Interviewer: The target is the Chitinophaga HTH-type transcriptional regulator and antitoxin HigA: MKQKKSFLLETPSFEKEYEVIMEKIDVLMKKGSGNLSKADAKELQALVNIAHNYEEKNYSLPMPKTLEGIIELKMFEMKLNQKEMAELLEVTASKLSQILNRKREPDLDFIRNMYKKLHIDPKFIMEHI

The starting nanobody is: DVQLVESGGGLVQPGGSLRLSCAASGFTISDYSMGWFRQAPGKEREFIGGIFKRSGLIYYAVSVKGRFTISRDNSKNTLYLQMNSLRPEDTAVYYCAAARPGGNIFFEDDNYWGQGTLVTVSS

Structure prediction before any mutation:
């Protein structure tokens, strides 16, 4: 079963390798730098080098510059149609449609749900209202 | 009367290039999120890249980023997929799709679909 991601598509094995590498880095980092064995420290450095090479070869996903664009990206990433996104954001399908078409301004409850349910940085939300 | 018609598929050697076209009729392509999918034998159909109507941004699957380029020509109402540095694993039927209003391009029932064009990459 495919897992949803914030910014990356779940398609190639290379991307899955990156996620595994980042999880391994997280485990080693949680031990603390003073608690790493020499083998652990060597493994951490190798994993960091692999992750850096992946990041240099791949682009970050571009970020939309509008609220409707950000919601569109989140529907794509989370594999939700517009009706399902409206349910998640606790609004009617009509209200979401009006907001996406810029016929209605988002209210504070809608903005709060964008942060809480979609994990969209409030700074980006406020900069693009 | 929405139609999507893919063309440009064929046999190509590894390292070669092809350009696929998706001619659309019955709607204006700039008003729709559109994308390219492929289905290799025995595998599920996968999204390889697309353009979103609201943001205008183009997204690619990691496996094809840097090798494939999506573009459109609004005067011809046509979406293109330029495929470079082709590999045997790129062998698939390639599909053009356009998301219905309110839909998500990942859901097959949310899309208008073309009939597909076969790309074979073989030495």
């Amino acid at each position: 079963m495919k897992q949803k991601k914030s910014f990356l598509l779940e398609t190639p094995s290379f991307e899955k390798e990156y996620e595994v590498i980042m999880e391994k880095i997280d485990v080693l980092m949680k031990k603390g730098s003073g608690n790493l064995s020499k083998a652990d420290a060597k493994e951490l450095q190798a994993l960091v080098n692999i992750a850096h090479n992946y990041e240099e070869k791949n682009y970050s996903l571009p970020m939309p510059k509008t609220l409707e664009g950000i919601i569109e990206l989140k529907m794509f990433e989370m594999k939700l149609n517009q009706k399902e996104m409206a349910e998640l954001l606790e609004v009617t399908a009509s209200k979401l449609s009006q907001i996406l078409n810029r016929k209605r301004e988002p209210d504070l409850d809608f903005i709060r749900n964008m942060y809480k349910k979609l994990h969209i940085d409030p700074k980006f939300i406020m900069e693009h209202i | 009367d929405v139609q999507l018609v893919e063309s440009g598929g064929g046999l190509v050697q590894p390292g070669g290039s092809l350009r696929l076209s998706c001619a659309a009729s019955g709607f204006t392509i700039s008003d729709y999120s559109m994308g390219w999918f492929r289905q290799a034998p025995g595998k599920e159909r996968e999204f390889i890249g697309g353009i979103f109507k609201r943001s205008g941004l183009i997204y690619y699957a990691v496996s094809v980023k840097g090798r494939f380029t999506i573009s459109r020509d609004n005067s011809k109402n046509t979406l293109y997929l330029q495929m470079n540095s082709l590999r045997p694993e790129d062998t698939a039927v390639y599909y053009c799709a356009a998301a219905r209003p309110g839909g998500n391009i990942f859901f097959e029932d949310d899309n208008y679909w073309g009939q597909g064009t076969l790309v074979t990459v073989s030495s």

Where do they meet?

Designer: With each chain numbered sequentially, the binder's CDR2 loop surrounds target Glu72, while CDR3 covers target Phe76 through Gln82. All structures and binding effects here are computed, and none has been tested experimentally.

Interviewer: Binder Arg54 touches target Glu68, Glu72, Leu100 and Asn101, and the binder's Tyr59 hydrogen-bonds to the backbone of target Pro62. What about p.Arg54Gly with p.Tyr59Phe?

Designer: Computed binding goes down. The mutant has no reliable pose, but losing either the arginine side chain or the tyrosine hydroxyl could explain it.

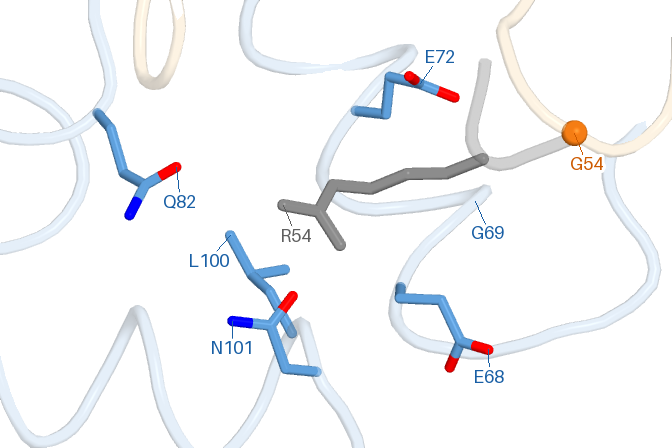
Binder p.Arg54Gly near target Glu68, Glu72 and Leu100, with old in gray, new in orange and target in blue. The close-ups each come from a single predicted structure, whose polar contacts are dashed; a bond that most other predictions lack is treated as absent in the text.

Interviewer: And p.Arg54Leu with p.Phe52Leu, whose original ring lies against target Glu72 and Phe76?

Designer: The pair is predicted to be beneficial and becomes the current lead. In a shifted pose, binder Leu52 adds target Leu73, while binder Leu54 retains arginine's packing partners. Position 54 apparently needs no charge.

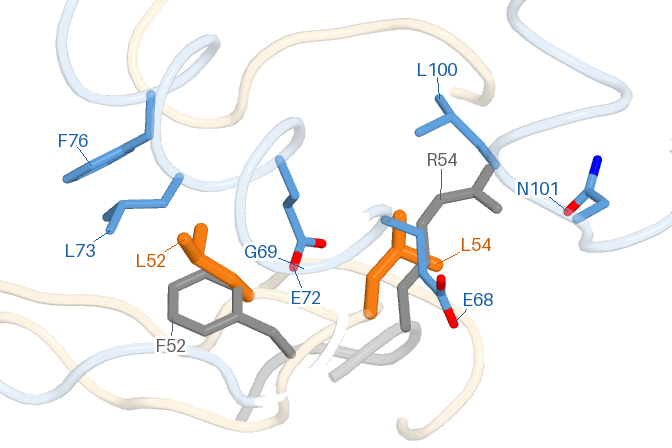
Binder p.Arg54Leu and p.Phe52Leu beside target Glu72, Leu73, Phe76 and Leu100.

Interviewer: Binder Asn104 hydrogen-bonds to the target backbone at Met75 and Leu80. Suppose p.Asn104Tyr accompanies p.Leu52Tyr?

Designer: Computed binding goes down sharply, leaving no dependable pose. Either ring might crowd the interface, and tyrosine probably cannot reproduce the amide's bonds.

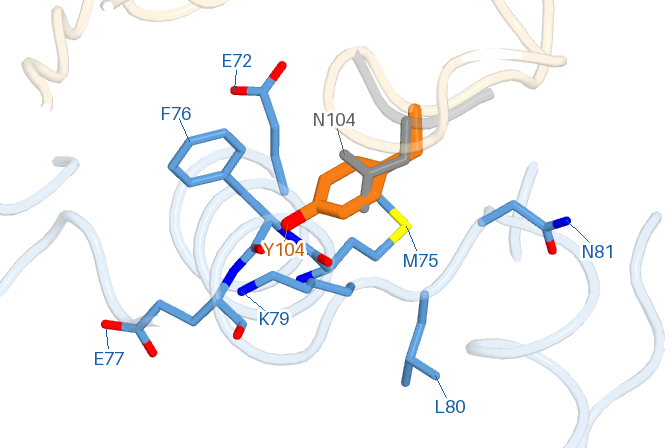
Binder p.Asn104Tyr near target Met75 and Leu80.

Interviewer: Binder Ser55 bonds to target Glu72, and binder Leu57 rests along target Pro62 to Pro64. How do p.Ser55His and p.Leu57Met fare?

Designer: This mutant is far less likely to bind, by the model. Its placement is uncertain; histidine may not fit serine's space.

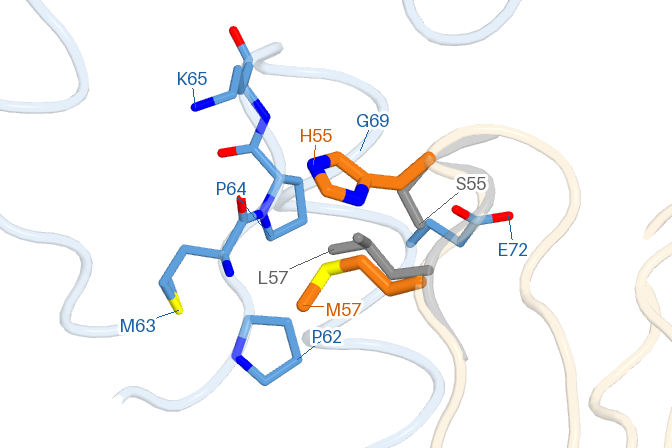
Binder p.Ser55His and p.Leu57Met near target Pro62, Pro64 and Glu72.

Interviewer: Binder Asp110 only grazes target Asn81. What does p.Asp110Glu do?

Designer: It is predicted to be neutral and is not kept. Glutamate reaches target Lys4 and Asn81, but the pose moves and loses packing elsewhere, perhaps cancelling the gain.

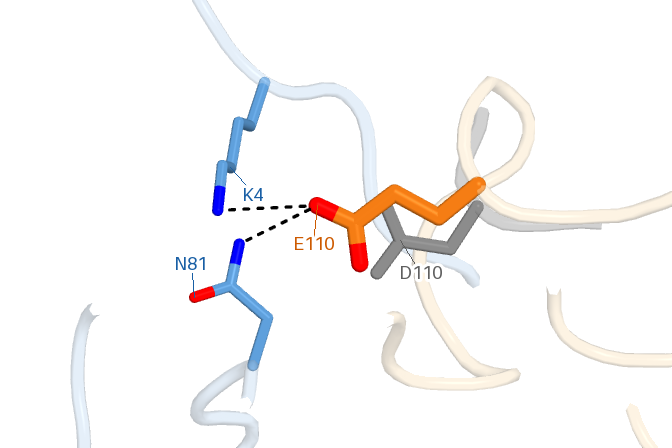
Binder p.Asp110Glu with target Lys4 and Asn81.

Interviewer: What about p.Leu52Gln and p.Leu57Thr, replacing leucines against target Phe76 and Pro64, respectively?

Designer: They are predicted to be strongly deleterious. No convincing pose emerges, plausibly because polar groups suit these greasy surfaces poorly.

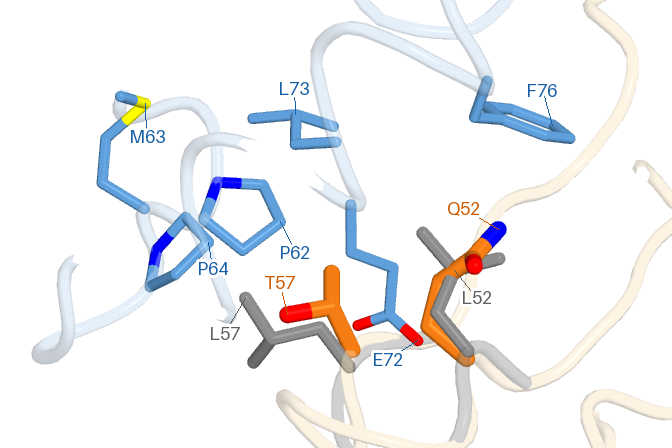
Binder p.Leu57Thr and p.Leu52Gln near target Pro64, Leu73 and Phe76.

Interviewer: Binder Ile58 brushes target Pro62, while binder Phe106 contacts target Phe7, Phe76 and Lys79. And p.Ile58Phe with p.Phe106Asp?

Designer: Computed binding goes down. The new phenylalanine finds no lasting contact, and the aspartate's salt bridge to target Lys79 may not repay the lost packing.

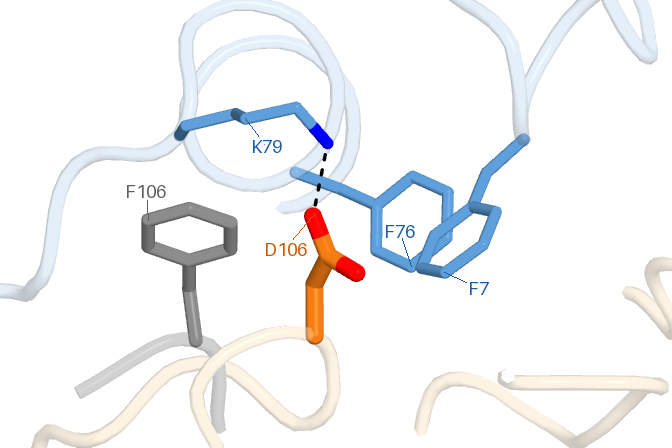
Binder p.Phe106Asp with target Phe7, Phe76 and Lys79.

Interviewer: Binder Gly103 skims target Asn81. What about p.Gly103Arg with p.Leu52Ile, where leucine meets target Glu72, Leu73 and Phe76?

Designer: Computed binding goes down steeply, without a trustworthy pose. Isoleucine's branching or arginine's bulk could be responsible.

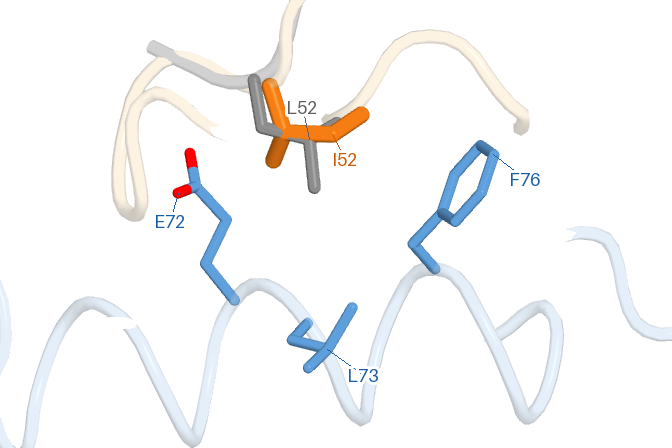
Binder p.Leu52Ile near target Glu72, Leu73 and Phe76.

Interviewer: What if p.Gly103His, at that same glycine, comes with p.Phe106Asp, replacing the ring against target Phe7, Phe76 and Lys79?

Designer: By the model, that mutant is less likely to bind, so the current lead stays. Its contacts are unresolved, though the recurring aspartate is a suspect.

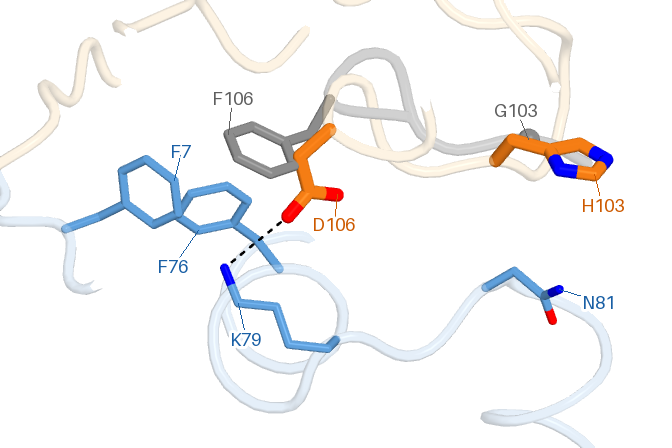
Binder p.Phe106Asp and p.Gly103His near target Phe76, Lys79 and Asn81.

Interviewer: Binder Phe107 leans on target Lys79 and Leu80. How about p.Phe107Gln, with p.Leu57Ile beside the target prolines?

Designer: Computed binding holds level, and neither is retained. Isoleucine keeps both proline contacts, while glutamine bonds to target Asn81 and Glu84, possibly an even trade.

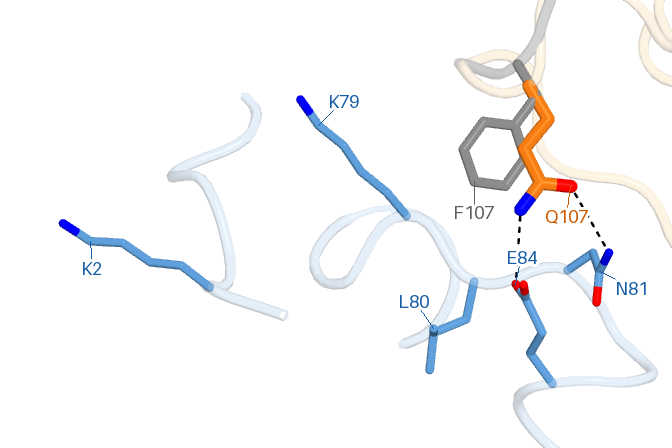
Binder p.Phe107Gln with target Lys79, Leu80, Asn81 and Glu84.

Interviewer: Binder Ser33 now hardly reaches target Glu72, which binder Leu54 presses against. What of p.Ser33Asn with p.Leu54Val?

Designer: The pair is predicted to be deleterious. With the pose in doubt, valine's shorter reach is only a possible cause.

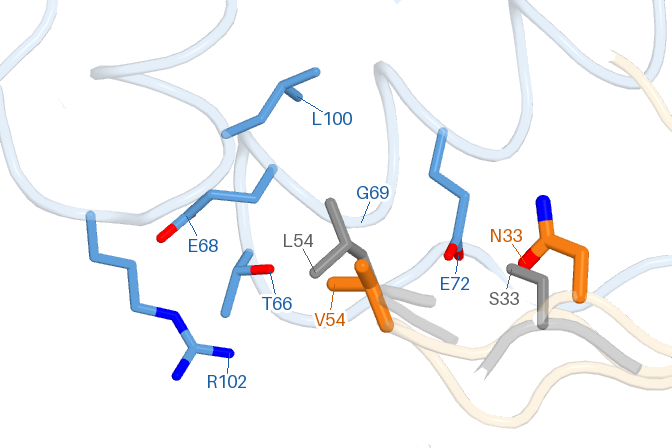
Binder p.Leu54Val and p.Ser33Asn near target Glu68, Glu72 and Leu100.

Interviewer: And p.Phe106Leu alone, replacing the ring among target Phe7, Phe76 and Lys79?

Designer: Computed binding goes up, making this the current lead. Leucine keeps target Phe76 and Lys79, adds Leu9 and bonds backbone to backbone with Phe7. Binder framework residues also gain contacts there, suggesting the smaller side chain lets the target's N-terminal segment settle closer.

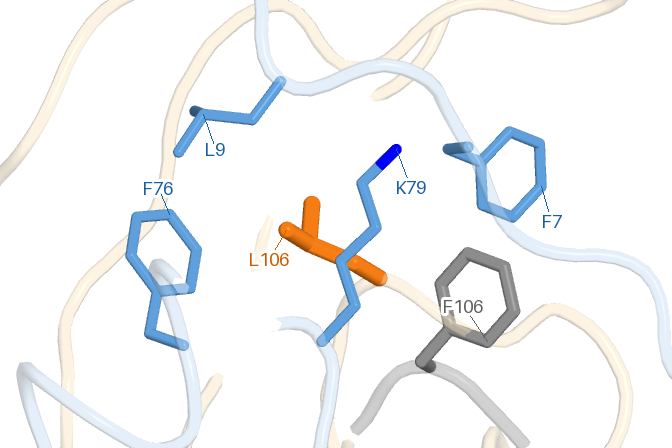
Binder p.Phe106Leu with target Phe7, Leu9, Phe76 and Lys79.

Interviewer: Binder Leu54 touches target Glu68, Glu72 and Leu100. What does p.Leu54Ile do?

Designer: This substitution is predicted to be neutral, so leucine stays. The contacts persist, suggesting either isomer fills the space.

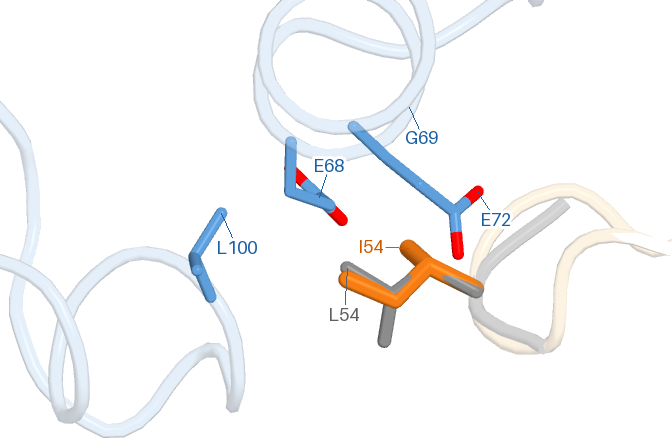
Binder p.Leu54Ile with target Glu68, Glu72 and Leu100.

Interviewer: Binder Gly102 shares a backbone hydrogen bond with target Gln82. Suppose p.Gly102Thr joins p.Leu52Trp, where leucine reaches target Leu73?

Designer: The mutant is much less likely to bind, by the model. Threonine preserves the bond, but tryptophan misses target Leu73, and three other binder residues lose target Phe76. The bulky indole may disrupt that cluster.

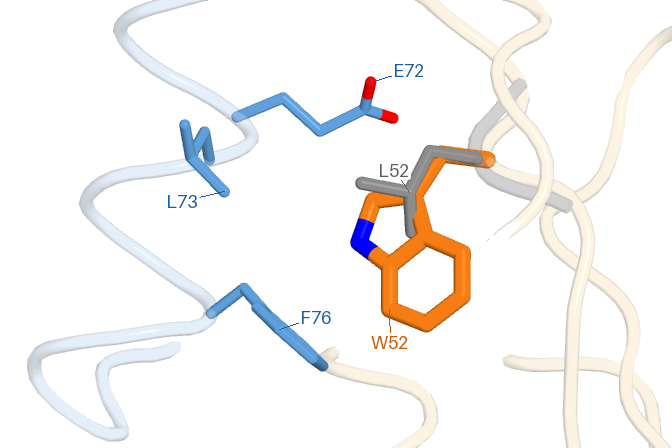
Binder p.Leu52Trp with target Glu72, Leu73 and Phe76.

Interviewer: Binder Asp110 now forms a salt bridge with target Lys4, and binder Ser33 grazes target Glu72. What about p.Ser33Thr with p.Asp110Glu?

Designer: Together they are predicted to be beneficial and enter the current lead. Threonine remains peripheral, while glutamate keeps the bridge and bonds to target Asn81. Extra reach may help, but glutamate was neutral earlier, so threonine or the changed background could matter.

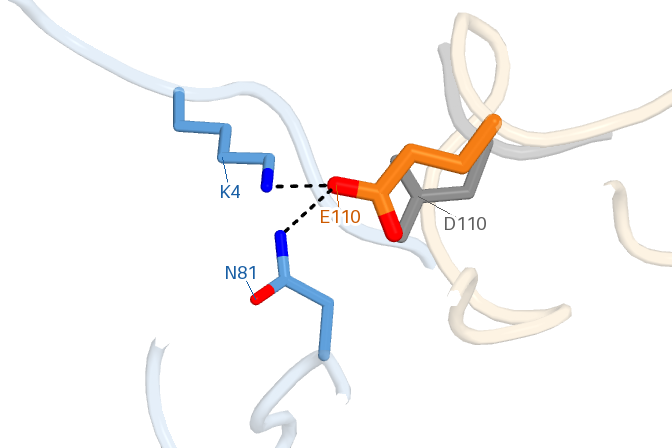
Binder p.Asp110Glu beside target Lys4 and Asn81.

Interviewer: And p.Glu110Gln at that bridge, with p.Lys53Tyr, where the binder backbone bonds to target Glu72?

Designer: Computed binding goes down greatly. Tyrosine keeps the backbone bond, but in the shifted pose glutamine loses target Lys4 and scarcely meets Asn81. Losing the charge probably contributes.

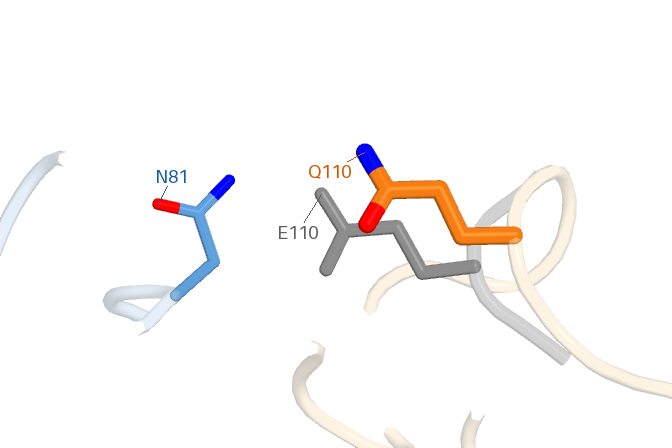
Binder p.Glu110Gln beside target Asn81.

Interviewer: Binder Asp109 lightly contacts target Lys4. How about p.Asp109Glu with p.Gly102Leu, at the glycine bonded to target Gln82?

Designer: They are predicted to be highly deleterious. Leucine trades that bond for packing against target Ser97 and Leu100, and glutamate has no stable partner. Leucine's bulk may drive the accompanying pose shift.

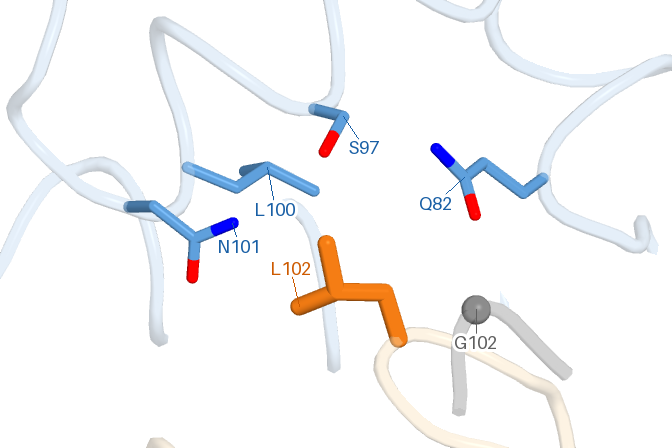
Binder p.Gly102Leu with target Gln82, Ser97 and Leu100.

Interviewer: What about p.Gly102Ser there, with p.Phe107Arg, replacing a ring now against target Lys4 to Ser6 and Lys79?

Designer: Computed binding is essentially unchanged, and neither is kept. Serine preserves the backbone bond, while arginine bonds to the backbone of target Lys79 and pairs with Glu84, perhaps offsetting lost N-terminal contacts.

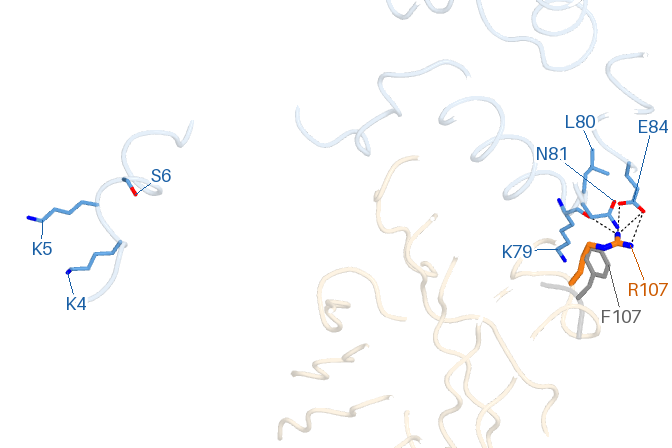
Binder p.Phe107Arg with target Lys4, Lys79 and Glu84.

Interviewer: Which design ranks highest overall?

Designer: The one carrying p.Ser33Thr, p.Phe52Leu, p.Arg54Leu, p.Phe106Leu and p.Asp110Glu: DVQLVESGGGLVQPGGSLRLSCAASGFTISDYTMGWFRQAPGKEREFIGGILKLSGLIYYAVSVKGRFTISRDNSKNTLYLQMNSLRPEDTAVYYCAAARPGGNILFEDENYWGQGTLVTVSS

By the model, it is far more likely to bind than the start, with moderate confidence in its interface.

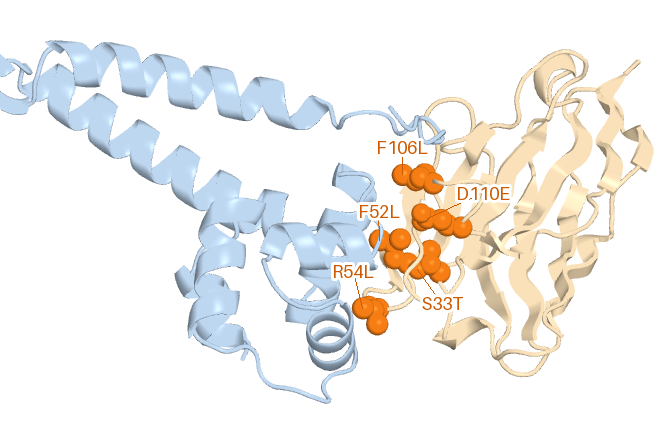
The final complex, with target pale blue, binder pale orange and side chains differing from the start as orange spheres.

Interviewer: What does this target want from a binder?

Designer: The predictions favor leucines at binder positions 52 and 106 around target Phe76, leucine or isoleucine at 54 and 57, and glutamate at 110, facing target Lys4 and Asn81, in combination with binder Thr33. They favor keeping the hydrogen bonds of binder Ser55, Tyr59 and Asn104, and a small residue at 102, while 107 tolerates polar replacements. They disfavor enlarging binder positions 52, 55, 102 or 103 substantially, aspartate at 106 and losing the charge at 110, although those warnings all rest on paired substitutions.